Scientist: How can a small helical binder grip a surface that mixes water-shunning leucines and aromatic rings with charged side chains that prefer to stay wet? That is the problem at this site on a bacterial HEPN domain-containing protein.

The target sequence is: MRAEAERWFRFAEEDLRVAALVFEEQIYTQTCFHAQQAVEKILKGLLVYQERLPPKTHALLYLWEQLSPNPLSDFKEEISLLNLFYAPTRYPDALPGSLPDGYPSKDIAEKALQWATAIYQRAQEYIKRSAIE

The starting minibinder, 83 residues long, is: SDEKLSFDMKQARELRDQIVAKLRANGFEFTEDQKKMILLVIVISNDSTKEEIIEGLGSLAAKLGPAKRERMVRLIREVLDEQ

This is the structural model for those sequences.
Amino acid sequence: MRAEAERWFRFAEEDLRVAALVFEEQIYTQTCFHAQQAVEKILKGLLVYQERLPPKTHALLYLWEQLSPNPLSDFKEEISLLNLFYAPTRYPDALPGSLPDGYPSKDIAEKALQWATAIYQRAQEYIKRSAIE
Amino acid sequence: SDEKLSFDMKQARELRDQIVAKLRANGFEFTEDQKKMILLVIVISNDSTKEEIIEGLGSLAAKLGPAKRERMVRLIREVLDEQ
Repeated sequence: MRAEAERWFRFAEEDLRVAALVFEEQIYTQTCFHAQQAVEKILKGLLVYQERLPPKTHALLYLWEQLSPNPLSDFKEEISLLNLFYAPTRYPDALPGSLPDGYPSKDIAEKALQWATAIYQRAQEYIKRSAIE
Repeated sequence: SDEKLSFDMKQARELRDQIVAKLRANGFEFTEDQKKMILLVIVISNDSTKEEIIEGLGSLAAKLGPAKRERMVRLIREVLDEQ
């Protein structure tokens, strides 16, 4: 159980590393995708850590809702927004009739990376604090 | 110099809701993902001027016909002017 949770967190960290590298290469579609993938793995790792079988889903908010206790309670909206990046070949039109040129932008990718990094750090703090008990 | 708007996530959601409500009242429709995209643009536009926010939101509709895009931008500006 803890070994499986650590594997989820290790793969999440790899996704964060990939996201940071492709961000520096100005490949913002991949930045956002890997940020989203990192958060999915973080959520599944936390569920396994809490001795739960993670659902087979890519719906980040659904995974997030299953956490009890929820160390990510103040990240609800960020997690909901990150779910927009699950399928990089199918970004949703925000408004009728268009997908903006240059989407996702650098600013969007930077936010996605910042949110995923903060979520990873919070998960690690939670695990560390629980282990010290 | 120029007035920059600053908002936390709660304020960003409130602004998104006001923009969506204004646009719906004027014949625009939105999926849940489209509402999320509007929120995302608001969040990344924190500490921006009204004109920068309008430009960001208007870019989401870059492929609408010019008249519809102009009308949407005007409605968004009305919401921001009420702040």

Colleague: Covering nonpolar surface is generally favorable, while burying a charge without a partner is costly. Here, structures and binding changes alike are a model's predictions for each variant, not measurements.

Scientist: What does the binder change p.Met72Ser do?

Colleague: The mutant ranks lower, so the start remains the working design. Met72, in helix 4, rests against target Leu95, and with serine there is no reliable bound arrangement. Losing a bulky side chain may loosen the local packing.

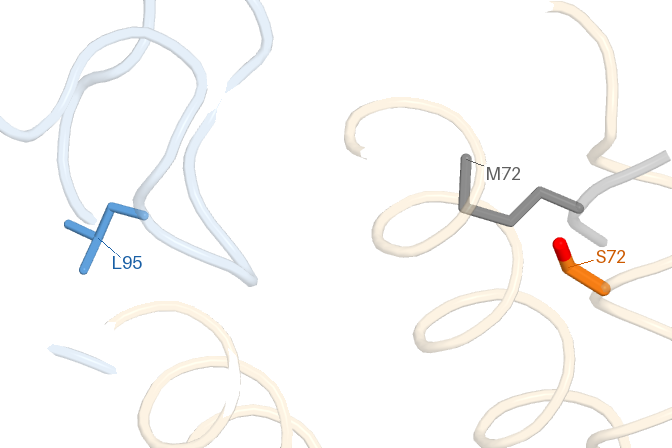
The p.Met72Ser change near target Leu95, with the old side chain gray, the new one orange and the target blue. The close-ups each come from a single predicted structure, whose polar contacts are dashed; the description keeps to bonds found in a majority of the models.

Scientist: And p.Glu29Arg?

Colleague: Predicted binding is essentially unchanged, and the change is not kept. This loop residue only grazes target Pro96, whichever charge it carries.

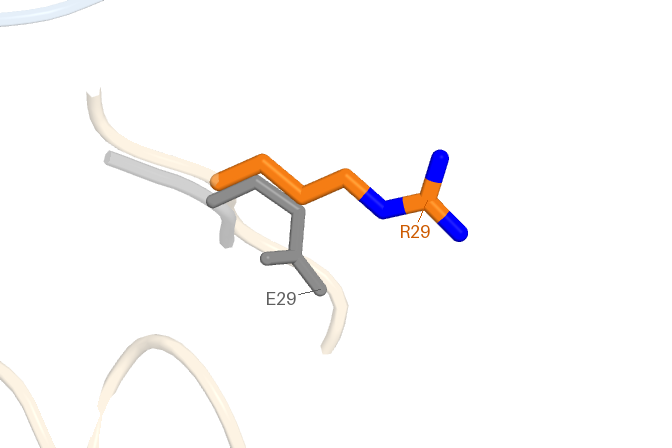
The p.Glu29Arg change, with no target residue close enough to draw.

Scientist: What about p.Ile44Val + p.Ser48Lys + p.Met72Leu?

Colleague: This ranks higher and becomes the working design. In helix 2, Val44 keeps isoleucine's contacts with target Asp107 and Ile108 and adds target Lys111. Loop residue 48, previously without a steady partner, forms a salt bridge to target Asp107. Leu72 gives up methionine's contact with target Leu95. The new charge pair plausibly helps, but this mutant cannot apportion the credit.

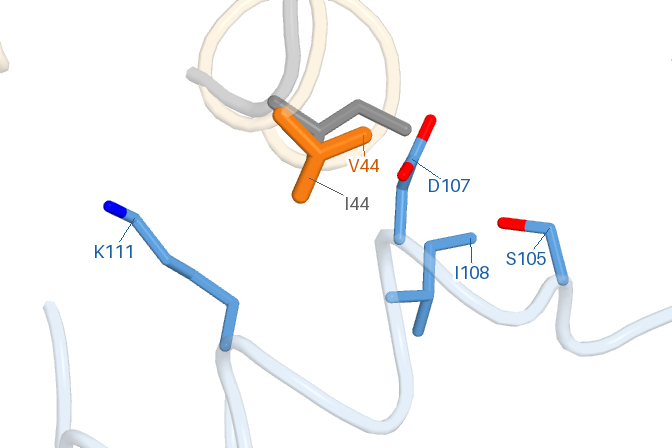
The p.Ile44Val change beside target Asp107, Ile108 and Lys111.

Scientist: How does p.Glu29Arg fare on this background?

Colleague: It leaves predicted binding about the same, so Glu29 stays. Neither side chain has a lasting contact with the target.

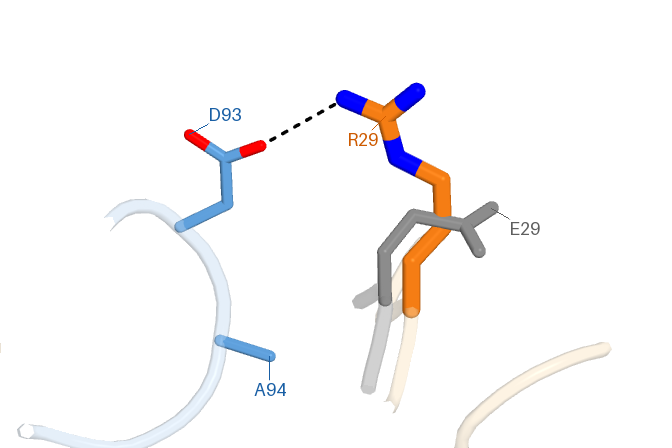
The p.Glu29Arg change with target Asp93 and Ala94.

Scientist: What happens with p.Leu39Met?

Colleague: It is predicted to be harmless, without a gain, and Leu39 stays. Both nonpolar side chains reach from helix 2 to target Glu77 and Leu81, apparently doing the same job.

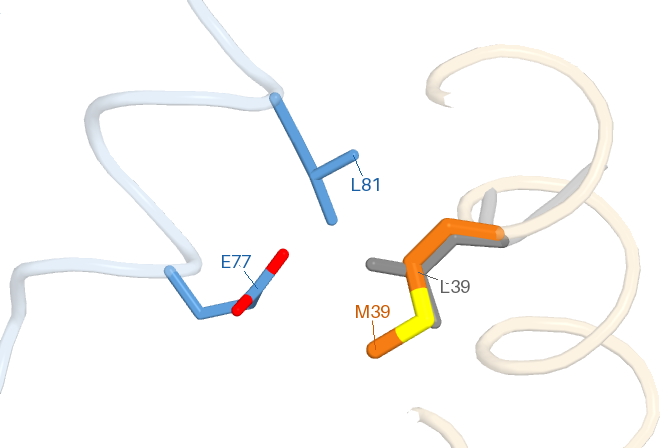
The p.Leu39Met change beside target Glu77 and Leu81.

Scientist: And p.Lys35Ile + p.Met37Lys + p.Lys48Ser?

Colleague: Predicted affinity is much lower, and all three are dropped. Met37, in helix 2, lies against target Leu84 and Tyr103, whereas lysine keeps only Leu84. Ser48 loses the salt bridge to target Asp107, and binder Lys36 loses target Leu81. Position 35 has no steady contact either way. Putting a charge on nonpolar surface and removing a charge pair could both contribute.

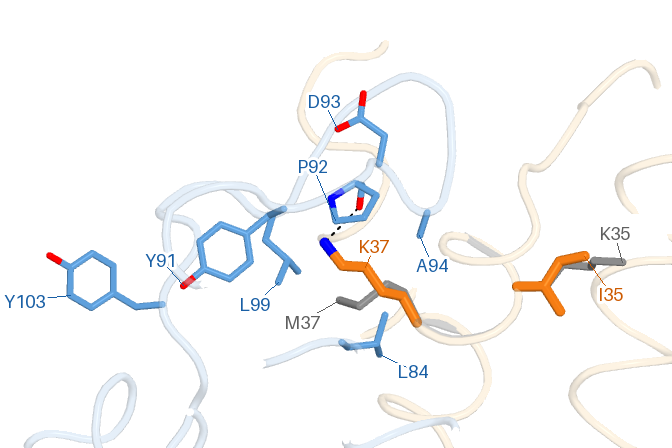
The p.Met37Lys + p.Lys35Ile changes, with target residues including Leu84, Leu99 and Tyr103.

Scientist: What does p.Phe30Ile do?

Colleague: It reduces predicted binding, so Phe30 stays. This loop phenylalanine has no steady target contact in the working design. Isoleucine brushes target Leu95, but binder Met37 loses target Leu84, suggesting that the ring supports the interface indirectly.

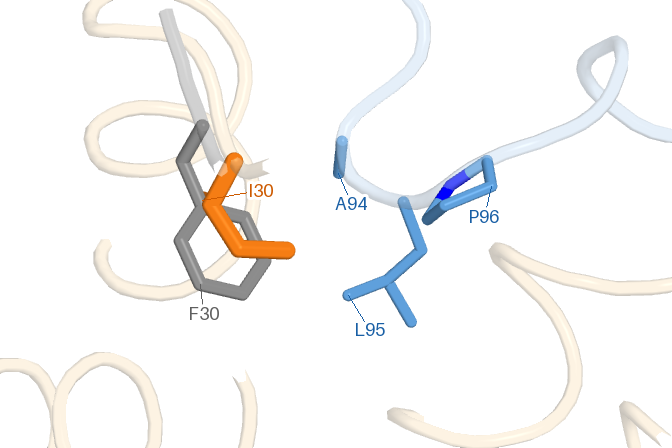
The p.Phe30Ile change near target Ala94, Leu95 and Pro96.

Scientist: What about the reversion p.Val44Ile?

Colleague: It ranks lower, and Val44 is retained. Both residues touch target Asp107, Ile108 and Lys111. The mutant even gains a hydrogen bond from binder Gln34 to the backbone of target Asp93, and a contact between binder Leu60 and target Tyr103. The contacts therefore don't explain the result, though the smaller valine may fit more comfortably.

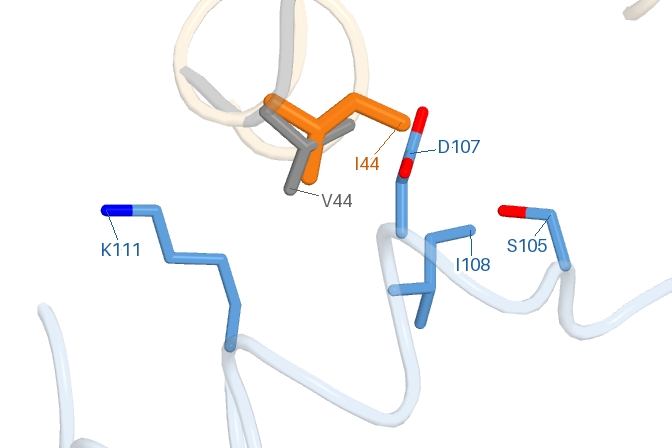
The p.Val44Ile change beside target Asp107, Ile108 and Lys111.

Scientist: How does p.Gln34Asn + p.Lys36Val fare?

Colleague: Predicted binding is sharply reduced, with no dependable placement on the target, and neither is kept. In helix 2, Gln34 touches target Leu95, while Lys36 hydrogen-bonds to target Ser80 and lies along Leu81 and Leu84. Lysine offers a long nonpolar stem and a polar tip, a combination valine lacks. Lost reach at either position could be responsible.

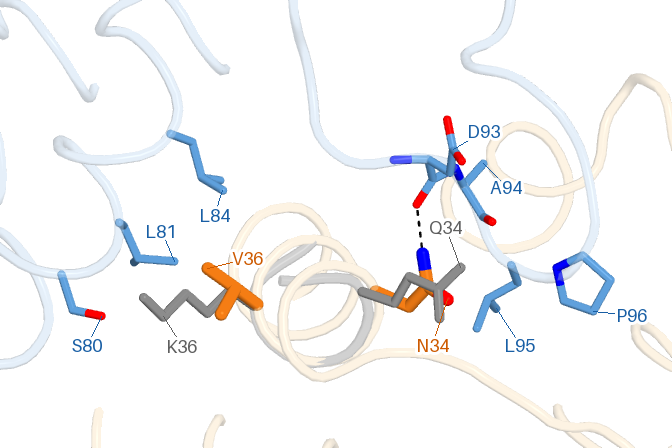
The p.Lys36Val + p.Gln34Asn changes, with target residues including Ser80, Leu81, Leu84 and Leu95.

Scientist: And p.Arg13Tyr + p.Gln34Ile + p.Val44Arg?

Colleague: The mutant ranks far lower and is set aside. Before the changes, Arg13 in helix 1 touches target Glu77, Gln34 meets target Leu95, and Val44 sits against target Asp107, Ile108 and Lys111. Afterward, the complex is too uncertain to read. Arginine may crowd the space valine fills, but its effect is not isolated.

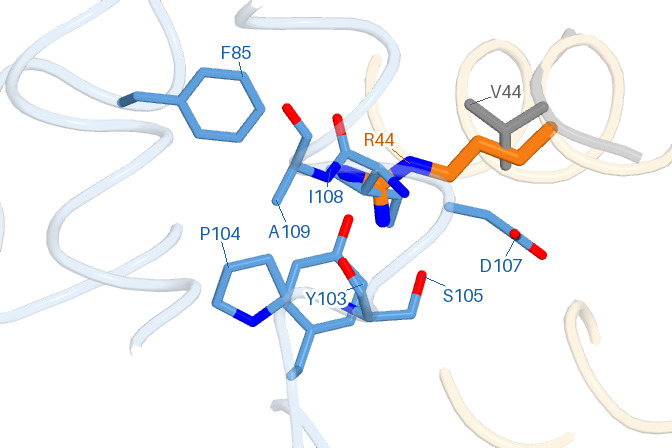
The p.Val44Arg change, overlaid on the working design's pose, near target Phe85, Tyr103, Asp107 and Ile108.

Scientist: What comes of p.Met9Arg?

Colleague: Predicted affinity is about the same, so Met9 remains. In helix 1, methionine lies against target Glu77 and Glu78, and arginine forms salt bridges with both. Meanwhile, binder Leu39 loses target Leu81 and binder Lys63 loses target Gly97. Those losses, or the cost of stripping water from charges, may cancel the gain.

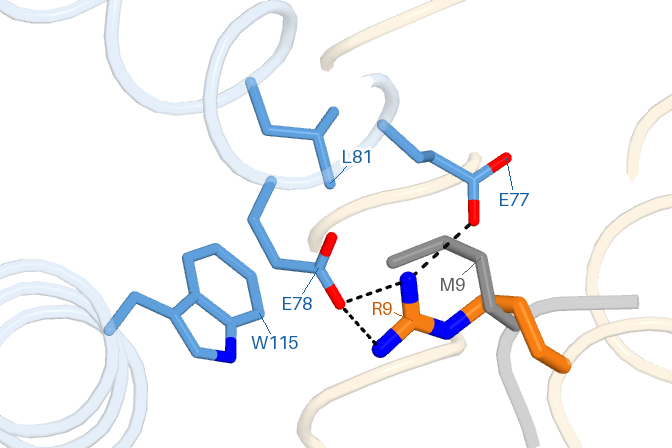
The p.Met9Arg change with target Glu77, Glu78, Leu81 and Trp115.

Scientist: And p.Ile38Phe?

Colleague: It ranks about level and is not adopted. Neither side chain at this helix 2 position holds a steady target contact. Binder Leu40 picks up target Leu81, without evident benefit.

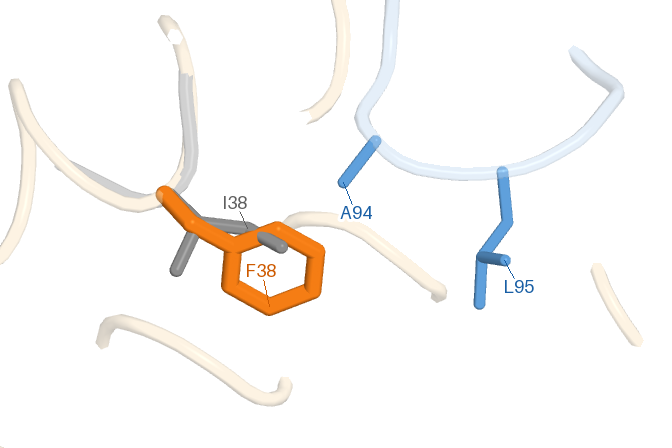
The p.Ile38Phe change near target Ala94 and Leu95.

Scientist: What about p.Glu29Phe + p.Lys35Met?

Colleague: The pair is predicted to be harmless, but is not carried forward. Neither position engages the target before or after, so the added nonpolar surface seems to have nothing to cover. Elsewhere, binder Gln34 gains a hydrogen bond to the backbone of target Asp93, and binder Lys63 loses target Gly97.

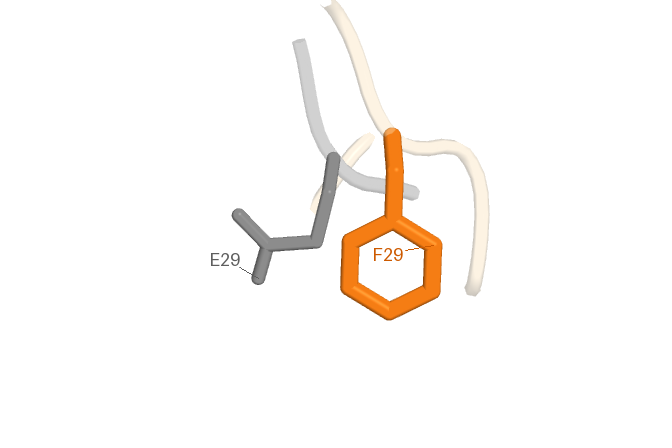
The p.Glu29Phe change, with no target residue within drawing distance.

Scientist: How does p.Ile38Lys + p.Leu64Ala do?

Colleague: Predicted affinity is far lower, with no convincing docked arrangement, so both are discarded. Neither Ile38 nor the loop residue Leu64 steadily touches the target in the working design, so direct contacts offer no explanation. They may instead support the binder's own fold.

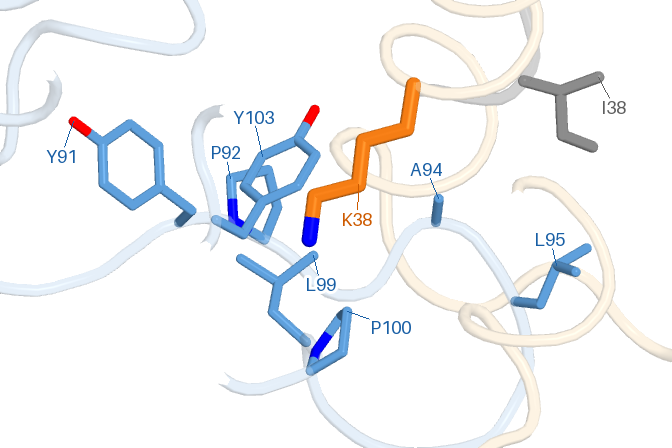
The p.Ile38Lys change, overlaid on the working design's pose, near target Ala94, Leu95, Leu99 and Tyr103.

Scientist: What does p.Leu40Ile do?

Colleague: It is predicted to be harmful, and is not kept. Both isomers reach from helix 2 to target Phe85, Ile108 and Trp115, although binder Lys63 loses target Gly97. Isoleucine branches closer to the backbone and may fit this hydrophobic patch less well despite having the same neighbors.

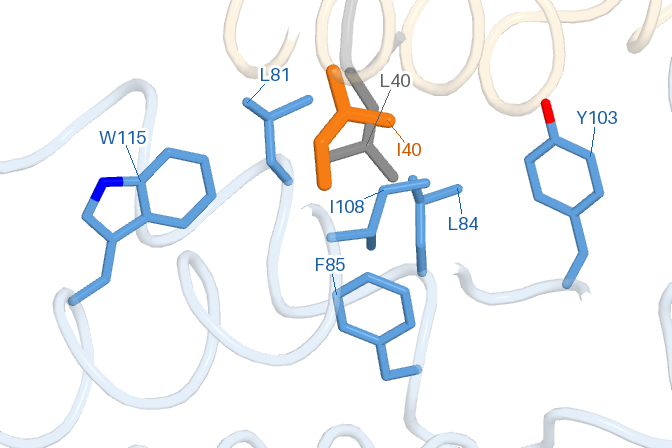
The p.Leu40Ile change among target Leu81, Phe85, Ile108 and Trp115.

Scientist: And p.Leu60Met + p.Lys63Phe + p.Leu72Tyr?

Colleague: Predicted binding is effectively unchanged, and the working design stands. In helix 3, Leu60 only skims target Ser98, whereas methionine settles against target Pro100 and Tyr103. Loop residue 63 loses target Gly97, and position 72 has no steady contact either way. The effects may offset one another or simply be small.

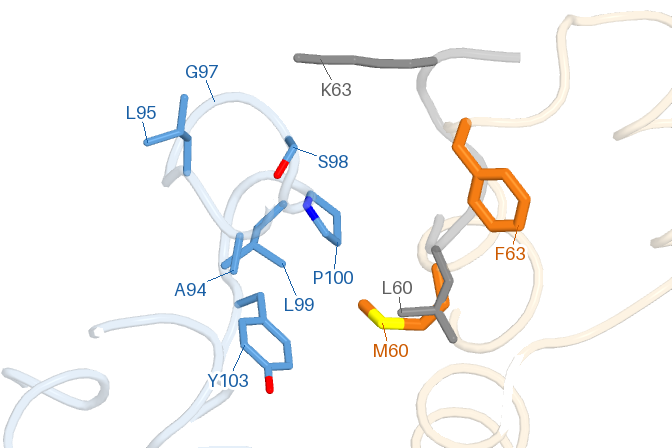
The p.Leu60Met + p.Lys63Phe changes near target Gly97, Ser98, Pro100 and Tyr103.

Scientist: What happens with p.Arg16Met?

Colleague: Predicted binding is improved, and Met16 joins the working design. Neither residue at this helix 1 position steadily touches the target, and binder Arg13 loses its packing against target Glu77. The contacts don't account for the gain, which may arise within the binder.

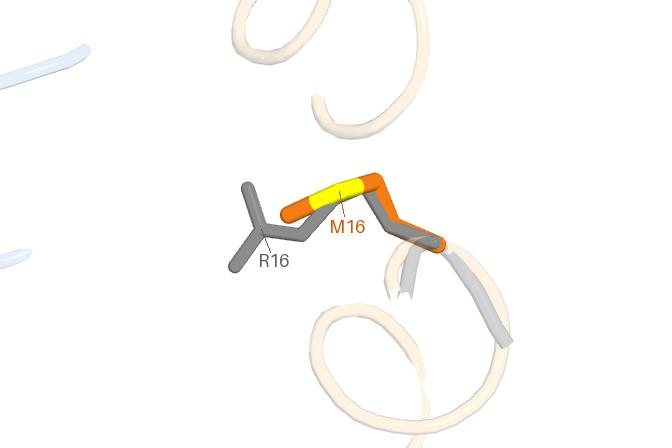
The p.Arg16Met change, with no target residue near enough to show.

Scientist: And p.Leu40Lys?

Colleague: That ranks far lower and is dropped. Leu40 now nestles among target Leu81, Phe85, Ile108 and Trp115, and with lysine no trustworthy complex emerges. The likely cost is burying a positive charge among nonpolar side chains.

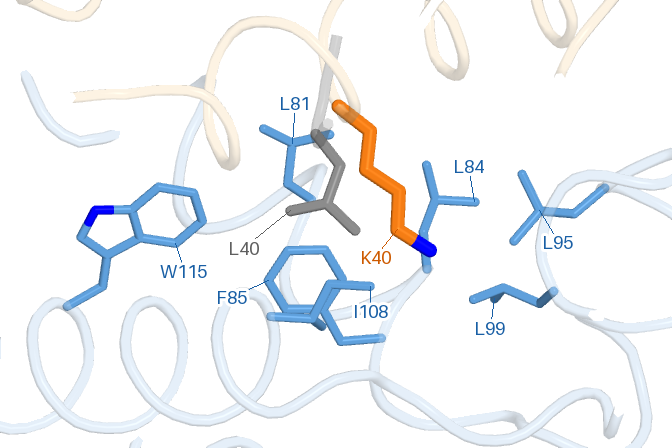
The p.Leu40Lys change among target Leu81, Phe85, Ile108 and Trp115.

Scientist: What about p.Leu40Trp + p.Val43Ile?

Colleague: Predicted affinity is higher, and both are kept. Trp40 retains leucine's partners, adds target Leu82, Lys111 and Ala112, and hydrogen-bonds to the backbone of target Leu81. Ile43, a turn along helix 2, touches target Trp115 as valine does.

The pose also shifts. Binder Met37 gains target Pro100 and a backbone hydrogen bond to target Tyr103, binder Lys36 moves its hydrogen bond to the backbone of target Ser80, and binder Gln34 loses target Asp93 and Ala94. Tryptophan's broad ring and hydrogen-bond donor appear to suit the patch, though Ile43 may share the credit.

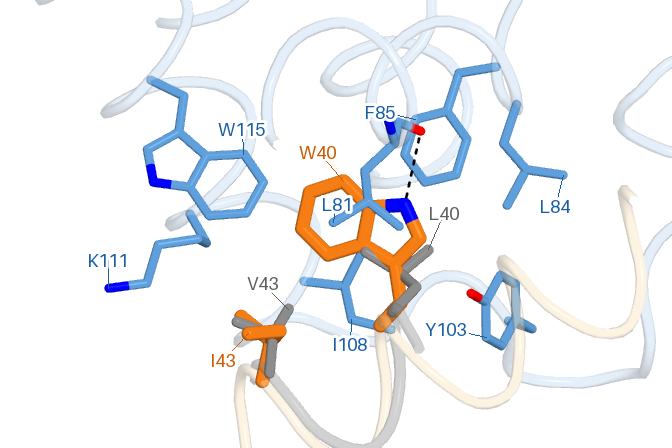
The p.Leu40Trp + p.Val43Ile changes with target Leu81, Phe85, Ile108, Lys111 and Trp115.

Scientist: Which design is best overall?

Colleague: That one, which ranks far higher than the start and has a confidently predicted interface. It carries p.Arg16Met + p.Leu40Trp + p.Val43Ile + p.Ile44Val + p.Ser48Lys + p.Met72Leu.

Its sequence is: SDEKLSFDMKQARELMDQIVAKLRANGFEFTEDQKKMILWVIIVSNDKTKEEIIEGLGSLAAKLGPAKRERLVRLIREVLDEQ

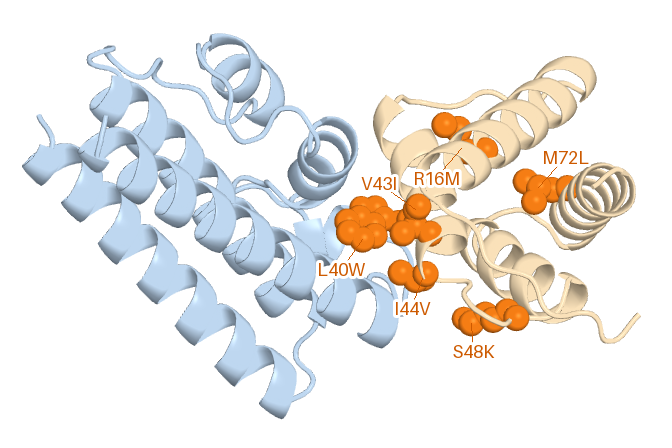
The whole final complex, with the target pale blue, the binder pale orange and side chains that differ from the start as orange spheres.

Scientist: So what does this target want from a binder?

Colleague: The predictions favor a largely nonpolar face on binder helix 2. At its center, Trp40 meets the patch around target Leu81, Phe85, Ile108 and Trp115, flanked by binder Leu39 and Ile43. Position 44 favors compact valine over isoleucine. Flexible Met37 covers target Leu84, Leu99, Pro100 and Tyr103, with binder Leu60 also touching that tyrosine. From helix 1, Met9 reaches target Leu81 and Trp115, while Met16 is favored without a direct contact.

Long polar side chains complete the modelled interface: binder Lys36 hydrogen-bonds to target Ser80, binder Arg13 pairs with target Glu77, and binder Lys48 pairs with target Asp107.

On the binder, the predictions argue against lysine or isoleucine at 40, isoleucine at 30 and serine at 72. Combined changes also caution against positive charges at 37, 38 or 44, and against shortening Gln34, Lys36, Lys48 or Leu64, though none of these is isolated. Overall, they favor close nonpolar packing at the center, charges placed where they have partners, and care with hydrophobic residues that may be supporting the fold.